An arginine stands between two histidines on a loop of our target, a bacterial cupin domain-containing protein. Around it lie a tyrosine, a valine and several glutamates, so a binder meets positive charge, negative charge and hydrophobic surface within one site.

Here is the target: MSEAVFFPDSALELEEIEPGKVSRKIRAHGGGLMAVEVFFKAGAIGYEHRHVHEQVCYCLEGEFVFTVEGESTTLRAGDSVFIKSSVLHGATCVVEGRLLDIFTPQREDFLKA

And here is our starting binder, an antibody Fv: VH: QVQLVQSGAEVKKPGASVKVSCKASGYTFTLYLMNWMRQAPGQGLEWMGWIAYLGLKITYADKFQGRVTFTLDTSISTAYMELSRLRSDDTAVYYCAREGVLGGASVLDYWGQGTLVTVSS VL: DVVMTQSPLSLPVTLGQPASISCRSSQSLVDKDGVSALHWYLQKPGQSPQLLIYLVSRRYSGVPDRFSGSGSGTDFTLKISRVEAEDVGVYYCMQLYRSPATFGQGTKLEIK

Folding the sequences together gives this model.
Amino acid sequence: MSEAVFFPDSALELEEIEPGKVSRKIRAHGGGLMAVEVFFKAGAIGYEHRHVHEQVCYCLEGEFVFTVEGESTTLRAGDSVFIKSSVLHGATCVVEGRLLDIFTPQREDFLKA
Amino acid sequence: QVQLVQSGAEVKKPGASVKVSCKASGYTFTLYLMNWMRQAPGQGLEWMGWIAYLGLKITYADKFQGRVTFTLDTSISTAYMELSRLRSDDTAVYYCAREGVLGGASVLDYWGQGTLVTVSS
Amino acid sequence: DVVMTQSPLSLPVTLGQPASISCRSSQSLVDKDGVSALHWYLQKPGQSPQLLIYLVSRRYSGVPDRFSGSGSGTDFTLKISRVEAEDVGVYYCMQLYRSPATFGQGTKLEIK
């Protein structure tokens, strides 16, 4: 686990999740928190999944159809969603954009070994 | 190295209960969901439900609702599945499996070795 | 519930020959624009199931490239370009997209 408190953008690694469509950057993490910026091309899919981590997803830019437990809504810049532990959720990018995902506890599966 | 080790085979009479354990190692136990499946002899896999520590969330497949109970003991990284009012058609190998996320999708990526439960008169 | 139907249920194959396994879901596994959350497992004799292919076509770590998956919506296929002795076992398609999670009946692959 990193003990850094400052996460300048120039030091952050962009990781491709789906080449040409979805990538992410761990913006900051520490203690019980992790903030992740996820970049989507139009039409790209954040597959429905679940995890024990509670999550806030904030739309930084673009337009997304976000689904939680089968109910869908459109997120645009400034909109947010809270995702309870262990519920199915996913997103489809309608207009190219970025989501800020905040997790507690940290997504250890995103950290390199 | 992620590992799930289950308790040994059990022989039970109809009407009894069985409790199968699944001890996890090689990962942070509380950060993953645990799923349970069973496989009757010569047959396919059947999902029984899952349990998550955070929020104490549990889902049971409808078929087992009222007869199955999932519990966790986080102090020893162990999940339990208890099935009550056993019938002969509950004879099966019971599996635990960890639910992780791969490429953004939920998958059952690590499985226990299985526990044979035989229900006979 | 989403019913997963596999065919064939029994698949005897000559070593070195191709094999193909079909899986059909009773409901679309596509959330919106073509995303399908369909996974394949192999259960070798005497072993627990192991992940082979996830998200229709992505090979799990260590899975040889002779395995490939395809399909979308309700129709999915697992192909083995050249069957080897170590490929013997029962193949299951599986979905976690809709509750409850469901498996196909299994396809038992055997060497003739």

Numbering runs sequentially along each chain, without an antibody scheme. I call binder residues heavy or light, and all others belong to the target. Every structure and verdict here comes from computation, and no affinity has been measured.

That arginine is Arg50. In the starting model it forms a salt bridge with heavy Glu99 and lies against heavy Trp50, while heavy Ser106 hydrogen-bonds to its backbone. To one side, CDR-H1 and CDR-H2 cover Val52. To the other, the light chain meets Ile45, Tyr47 and Glu48. Each step starts from the best design so far, the incumbent, and is judged against it.

## Step 1: heavy 55 and 105

We begin with heavy glycine 55 to arginine and heavy alanine 105 to valine. The pair comes out far ahead in the prediction and is carried forward.

In CDR-H2, heavy Gly55 has no steady partner, whereas the arginine reaches Glu54 and forms a salt bridge. In CDR-H3, heavy Ala105 only grazes His49, while the valine rests against Tyr47. Heavy Leu54 also gains contact with Glu54, though it loses a backbone hydrogen bond to Ser85. Both the charge pairing and the added hydrophobic contact are plausible causes, and we cannot separate them.

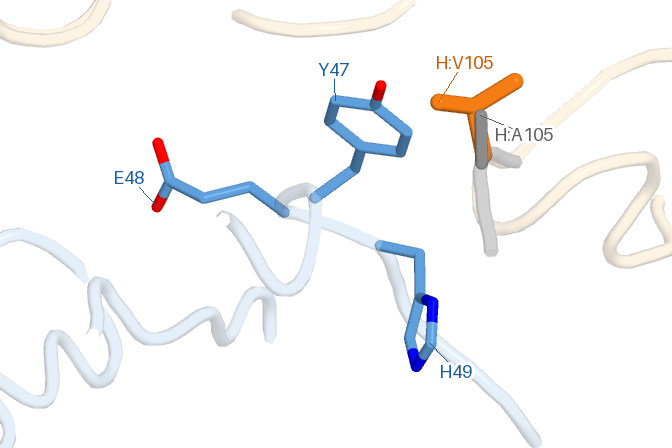
Heavy alanine 105 (gray) to valine (orange), with the target's Tyr47, Glu48 and His49 in blue. Here and below, any dashes link polar atoms that lie close in one sampled model; the description keeps to bonds found in a majority of the models.

## Step 2: heavy 33, light 35 and 97

Now take heavy leucine 33 to phenylalanine, light valine 35 to isoleucine and light tyrosine 97 to phenylalanine. This set is predicted to be harmful, so the incumbent stays.

Heavy Leu33, in CDR-H1, touches His51 and Val52, and the ring adds Arg50 and Ser86. But heavy Trp50 lets go of Ser86, and heavy Leu54 of Glu54 and Ser85, which suggests crowding. Light Ile35 keeps the valine's partners, Ile45 and Tyr47. Light Phe97 still touches Glu48 but, lacking a hydroxyl, cannot hydrogen-bond to it, and it also loses Leu88.

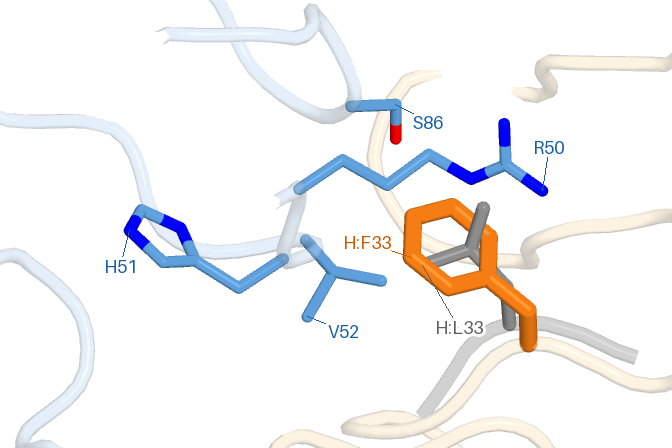
Heavy leucine 33 to phenylalanine, beside Arg50, His51, Val52 and Ser86.

## Step 3: heavy 33 and 106

Changing heavy leucine 33 to tyrosine and heavy serine 106 to glutamate is predicted to be very damaging.

The variant cannot be placed on the target with confidence, so we have only the old contacts: the leucine against His51 and Val52, and the serine bonded to the backbone of Arg50. Both replacements are larger, and perhaps there is too little room along this loop.

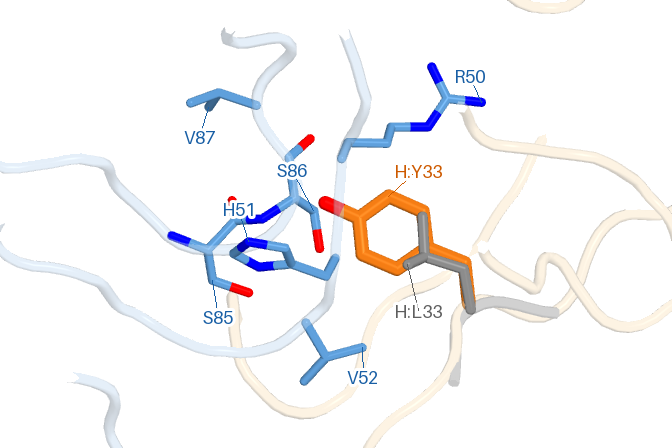
Heavy leucine 33 to tyrosine, overlaid on the incumbent's pose near Arg50, His51, Val52 and Ser86.

## Step 4: light 96

Here we have a single replacement in CDR-L3, light leucine 96 to lysine. It falls far behind in the prediction.

The leucine only brushes Arg50, yet with lysine no reliable complex emerges. A reasonable inference is that a positive charge is unwelcome so close to the arginine. Even a marginal contact can restrict what a position accepts.

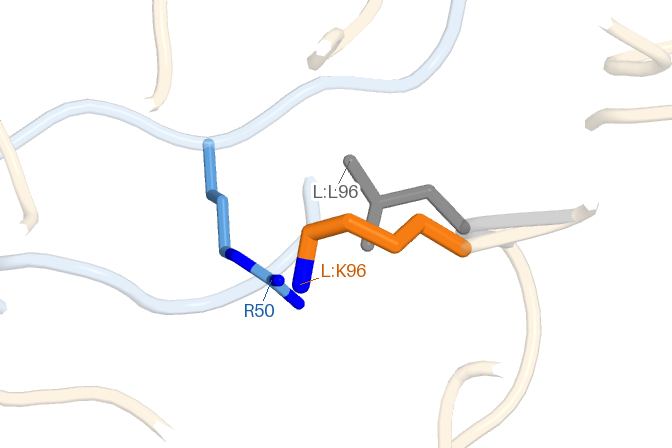
Light leucine 96 to lysine, superimposed on the incumbent's pose beside Arg50.

## Step 5: heavy 57 and 105, light 33

Next come heavy lysine 57 to arginine, heavy valine 105 to isoleucine and light aspartate 33 to asparagine. Together they are predicted to be helpful, and all three enter the incumbent.

Heavy Arg57 keeps the lysine's hydrogen bond to the Ser85 backbone and also leans on that residue, despite the like charge of Lys84 nearby. Heavy Ile105 sits more loosely on Tyr47 than the valine does. Light Asn33 keeps its contact with Ile45 and its hydrogen bond to Thr92 while shedding a negative charge, which may suit a loop near Glu48. Elsewhere, heavy Leu33 picks up Ser86 and light Asp31 touches Glu48. No one replacement can claim the gain.

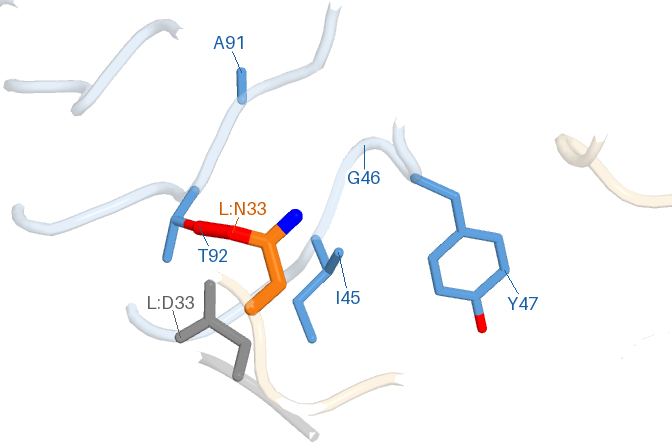
Light aspartate 33 to asparagine, with Ile45, Tyr47 and Thr92.

## Step 6: heavy 31 and 54

What about heavy leucine 31 to alanine with heavy leucine 54 to aspartate? The prediction puts them far behind.

Heavy Leu31 lies across His53, Pro105 and Glu108, while alanine scarcely reaches the target. Heavy Leu54 covers Val52, Glu54 and Ser85. Aspartate there gives up Val52 and the backbone hydrogen bond to Ser85, and sets its negative charge beside Glu54. Lost hydrophobic contact and repulsion could both contribute.

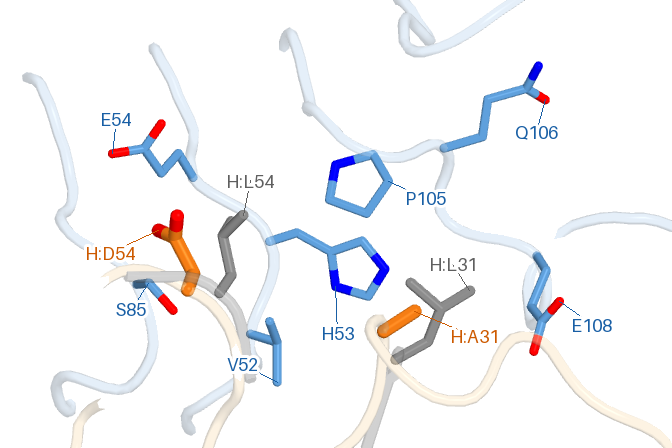
Heavy leucine 54 to aspartate and heavy leucine 31 to alanine, with Val52, His53, Glu54, Ser85, Pro105 and Glu108.

## Step 7: heavy 30, 54 and 104

This step combines heavy threonine 30 to glutamate, heavy leucine 54 to lysine and heavy glycine 104 to leucine. It is predicted to be strongly harmful.

Heavy Glu30, like the threonine, just skims Val52. Heavy Lys54 keeps the leucine's contacts and adds a salt bridge to Glu54. Heavy Leu104 retains the backbone hydrogen bond to His49 and reaches Ile17, Glu18 and Tyr47, and light Arg58 gains a salt bridge to Glu18. These contacts look attractive, and they do not explain the result.

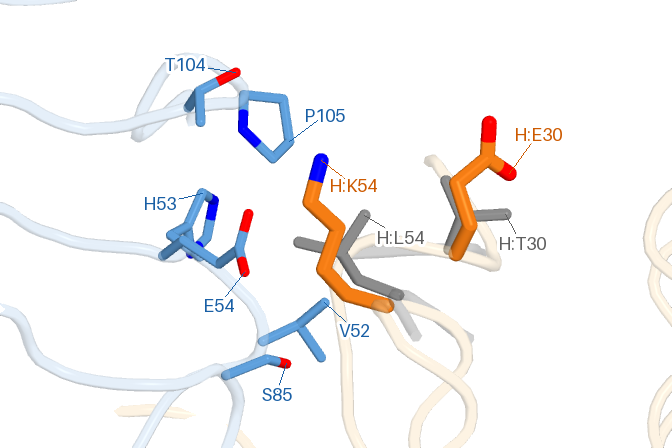
Heavy leucine 54 to lysine and heavy threonine 30 to glutamate, near Val52, Glu54 and Ser85.

## Step 8: heavy 99 and 103

Within CDR-H3, we change heavy glutamate 99 to glycine and heavy glycine 103 to aspartate. The predicted damage is large.

Heavy position 103 hardly touches Tyr47 with either residue. At heavy 99, however, the salt bridge to Arg50 disappears and nothing takes its place. Leaving that arginine without its counter-charge is the likelier cause, although moving a glycine could also reshape the loop.

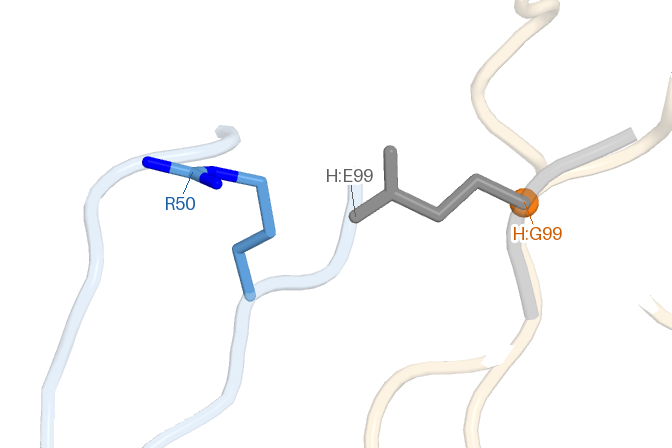
Heavy glutamate 99 to glycine, opposite Arg50.

## Step 9: heavy 28, 101 and 105

Consider heavy threonine 28 to arginine, heavy valine 101 to asparagine and heavy isoleucine 105 to asparagine. In the prediction, this trio comes out a long way behind.

Heavy Arg28 turns a hydrogen bond with Glu108 into a salt bridge, and heavy Asn105 settles against Tyr47. Meanwhile, the firm contact of heavy Val101 with His49 fades to glancing ones with His49, Arg107 and Asp109. Amides are costly to take out of water, so making two hydrophobic positions polar may outweigh the new charge pair.

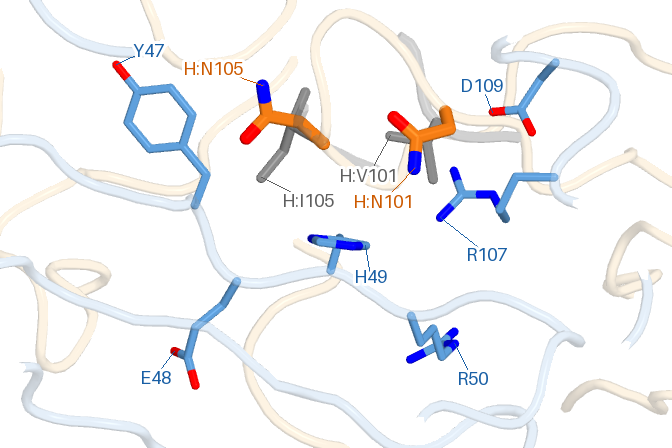
Heavy valine 101 and heavy isoleucine 105, each to asparagine, with Tyr47, His49, Arg107 and Asp109.

## Step 10: heavy 33 and 106

Heavy leucine 33 to histidine, paired with heavy serine 106 to threonine, is predicted to be highly damaging.

The histidine keeps the leucine's partners, adds Arg50 and hydrogen-bonds to Ser86. The threonine preserves the bond to the Arg50 backbone. The only visible loss is the packing of heavy Arg55 against Glu54, so the size of the drop remains unexplained.

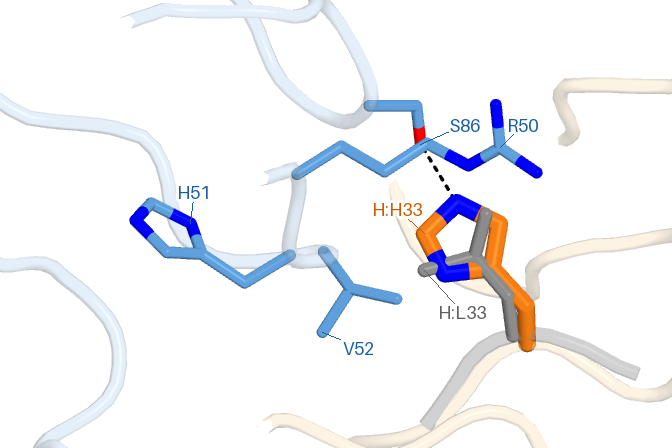
Heavy leucine 33 to histidine, among Arg50, His51, Val52 and Ser86.

## Step 11: light 31

In CDR-L1, light aspartate 31 to alanine is predicted to be harmless, about level with the incumbent, which keeps its aspartate.

That aspartate rests against Glu48, acid beside acid. Alanine holds the contact and removes the like charge, so you might expect a gain. Apparently the repulsion costs little, perhaps because water screens it.

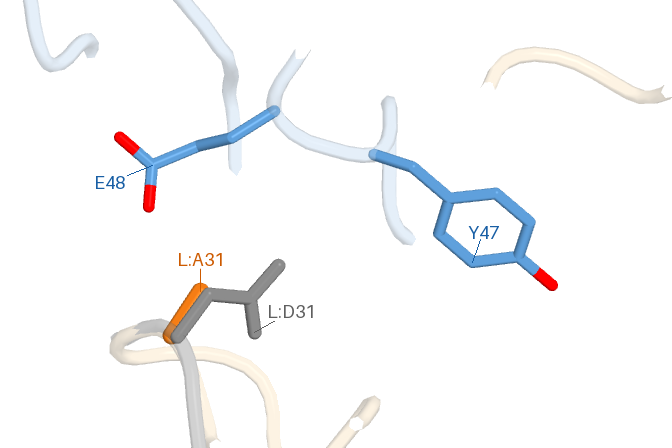
Light aspartate 31 to alanine, next to Tyr47 and Glu48.

## Step 12: heavy 55, light 33 and 35

Two reversions, heavy arginine 55 to glycine and light asparagine 33 to aspartate, arrive with light valine 35 to asparagine. They come out far behind in the prediction.

There is no trustworthy arrangement to inspect. We do know that glycine cannot make the salt bridge to Glu54, and that a polar amide replaces the valine lying on Ile45 and Tyr47. The side chain that bonds to Thr92 also regains its charge. Any of these might matter.

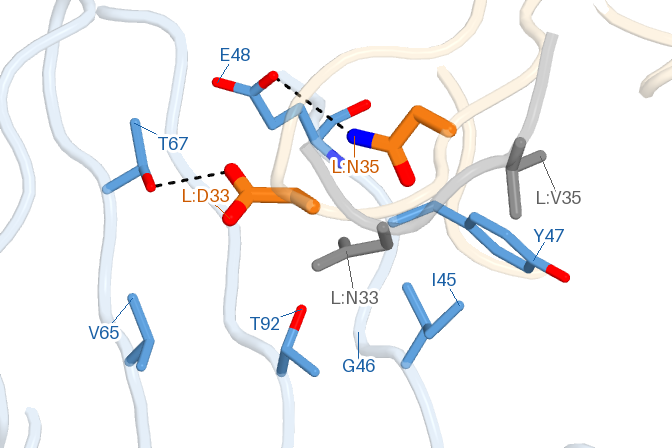
Light asparagine 33 to aspartate and light valine 35 to asparagine, with Ile45, Tyr47, Glu48 and Thr92.

## Step 13: light 97

Back in CDR-L3, we change light tyrosine 97 to asparagine. This is predicted to be highly advantageous, and it gives us a new incumbent.

The tyrosine touches Glu48 and Leu88 and hydrogen-bonds to the glutamate. Asparagine keeps only Leu88. Across the interface, though, heavy Ile105 now rests on Tyr47 and heavy Ser106 on His49, while heavy Arg55 loses packing against Glu54 but holds its salt bridge. The credit belongs to this one replacement. My inference is that removing the bulky ring, which the phenylalanine of step 2 retains, lets CDR-H3 sit closer.

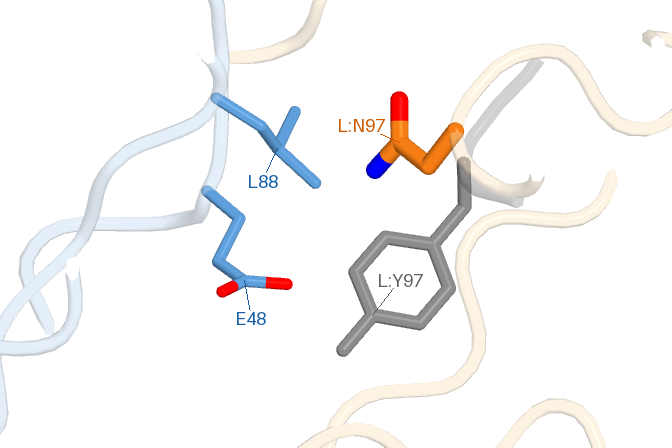
Light tyrosine 97 to asparagine, beside Glu48 and Leu88.

## Step 14: heavy 104, light 58

With heavy glycine 104 to methionine and light arginine 58 to valine, the design comes out behind in the prediction.

The methionine keeps the backbone hydrogen bond to His49 and adds Ile17 and Tyr47. In CDR-L2, the valine loses the arginine's hydrogen bond to Tyr47 and finds no steady partner. The contacts just gained by heavy Ile105 and heavy Ser106 also vanish. The cause could be the missing bond, extra bulk in CDR-H3, or both.

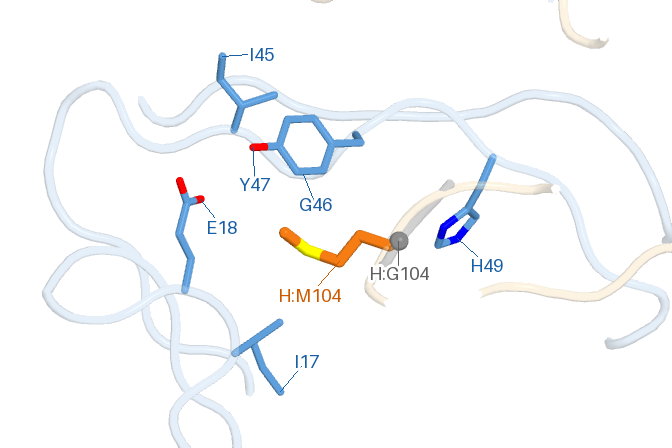
Heavy glycine 104 to methionine, near Ile17, Tyr47 and His49.

## Step 15: heavy 33 and 101

Heavy leucine 33 to phenylalanine returns, now with heavy valine 101 to proline. The combination is predicted to be very harmful.

Again the ring adds Arg50, and again its neighbours lose packing: heavy Glu99 with Arg50, heavy Leu54 with Glu54, and heavy Arg57 with Ser85, though the last gains Ser86. Proline leaves His49 and only grazes Arg107 and Asp109. It also restricts the backbone, which might distort CDR-H3.

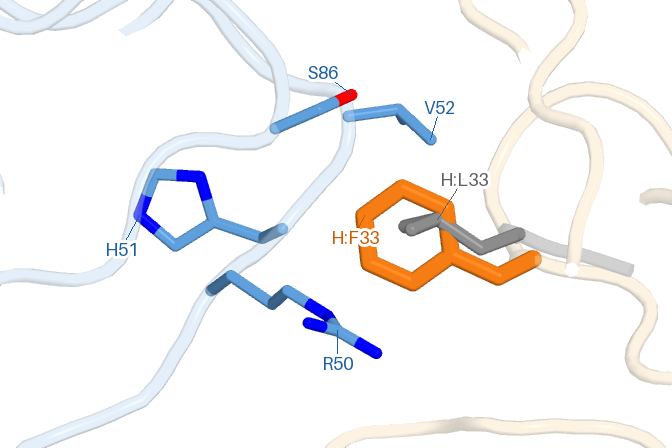
Heavy leucine 33 to phenylalanine, facing Arg50, His51, Val52 and Ser86.

## What this target asks of a binder

The best design overall is the incumbent from step 13: VH: QVQLVQSGAEVKKPGASVKVSCKASGYTFTLYLMNWMRQAPGQGLEWMGWIAYLRLRITYADKFQGRVTFTLDTSISTAYMELSRLRSDDTAVYYCAREGVLGGISVLDYWGQGTLVTVSS VL: DVVMTQSPLSLPVTLGQPASISCRSSQSLVDKNGVSALHWYLQKPGQSPQLLIYLVSRRYSGVPDRFSGSGSGTDFTLKISRVEAEDVGVYYCMQLNRSPATFGQGTKLEIK

It carries heavy Arg55, heavy Arg57, heavy Ile105, light Asn33 and light Asn97. It comes out far ahead of the start in the prediction, with a confidently modelled interface.

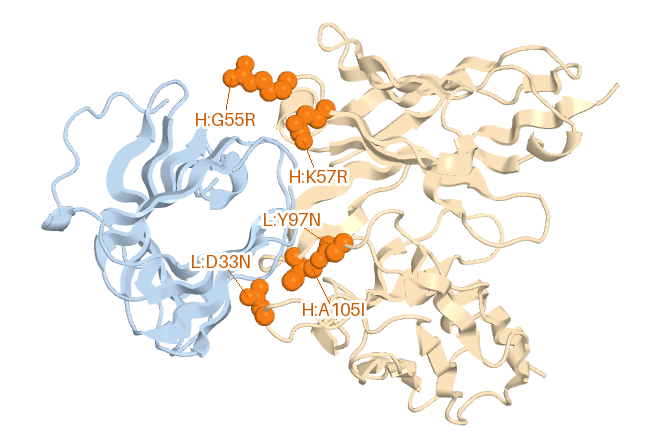
The final complex, with the target pale blue, the binder pale orange and the side chains that differ from the start as orange spheres.

At the centre, the predictions favor an acid at heavy 99 facing Arg50, with heavy Trp50, never varied here, alongside. Along Tyr47 to Arg50 they favor aliphatic side chains at heavy 101 and 105, and small residues, heavy Gly104 and heavy Ser106, for the hydrogen bonds. Around Val52 they favor leucines at heavy 31, 33 and 54, with arginines at heavy 55 for Glu54 and heavy 57 for Ser85. On the light chain, they favor asparagine at 33 for Thr92, valine at 35 and arginine at 58 for Tyr47, and a compact asparagine at 97.

Most of these preferences rest on grouped replacements, and only light 31, 96 and 97 are tested alone. With that caution, the predictions argue against rings at heavy 33, bulk at heavy 104 or 106, charge at heavy 54 and lysine at light 96. Above all, they warn against judging a side chain by the contacts it adds without checking what its neighbours lose.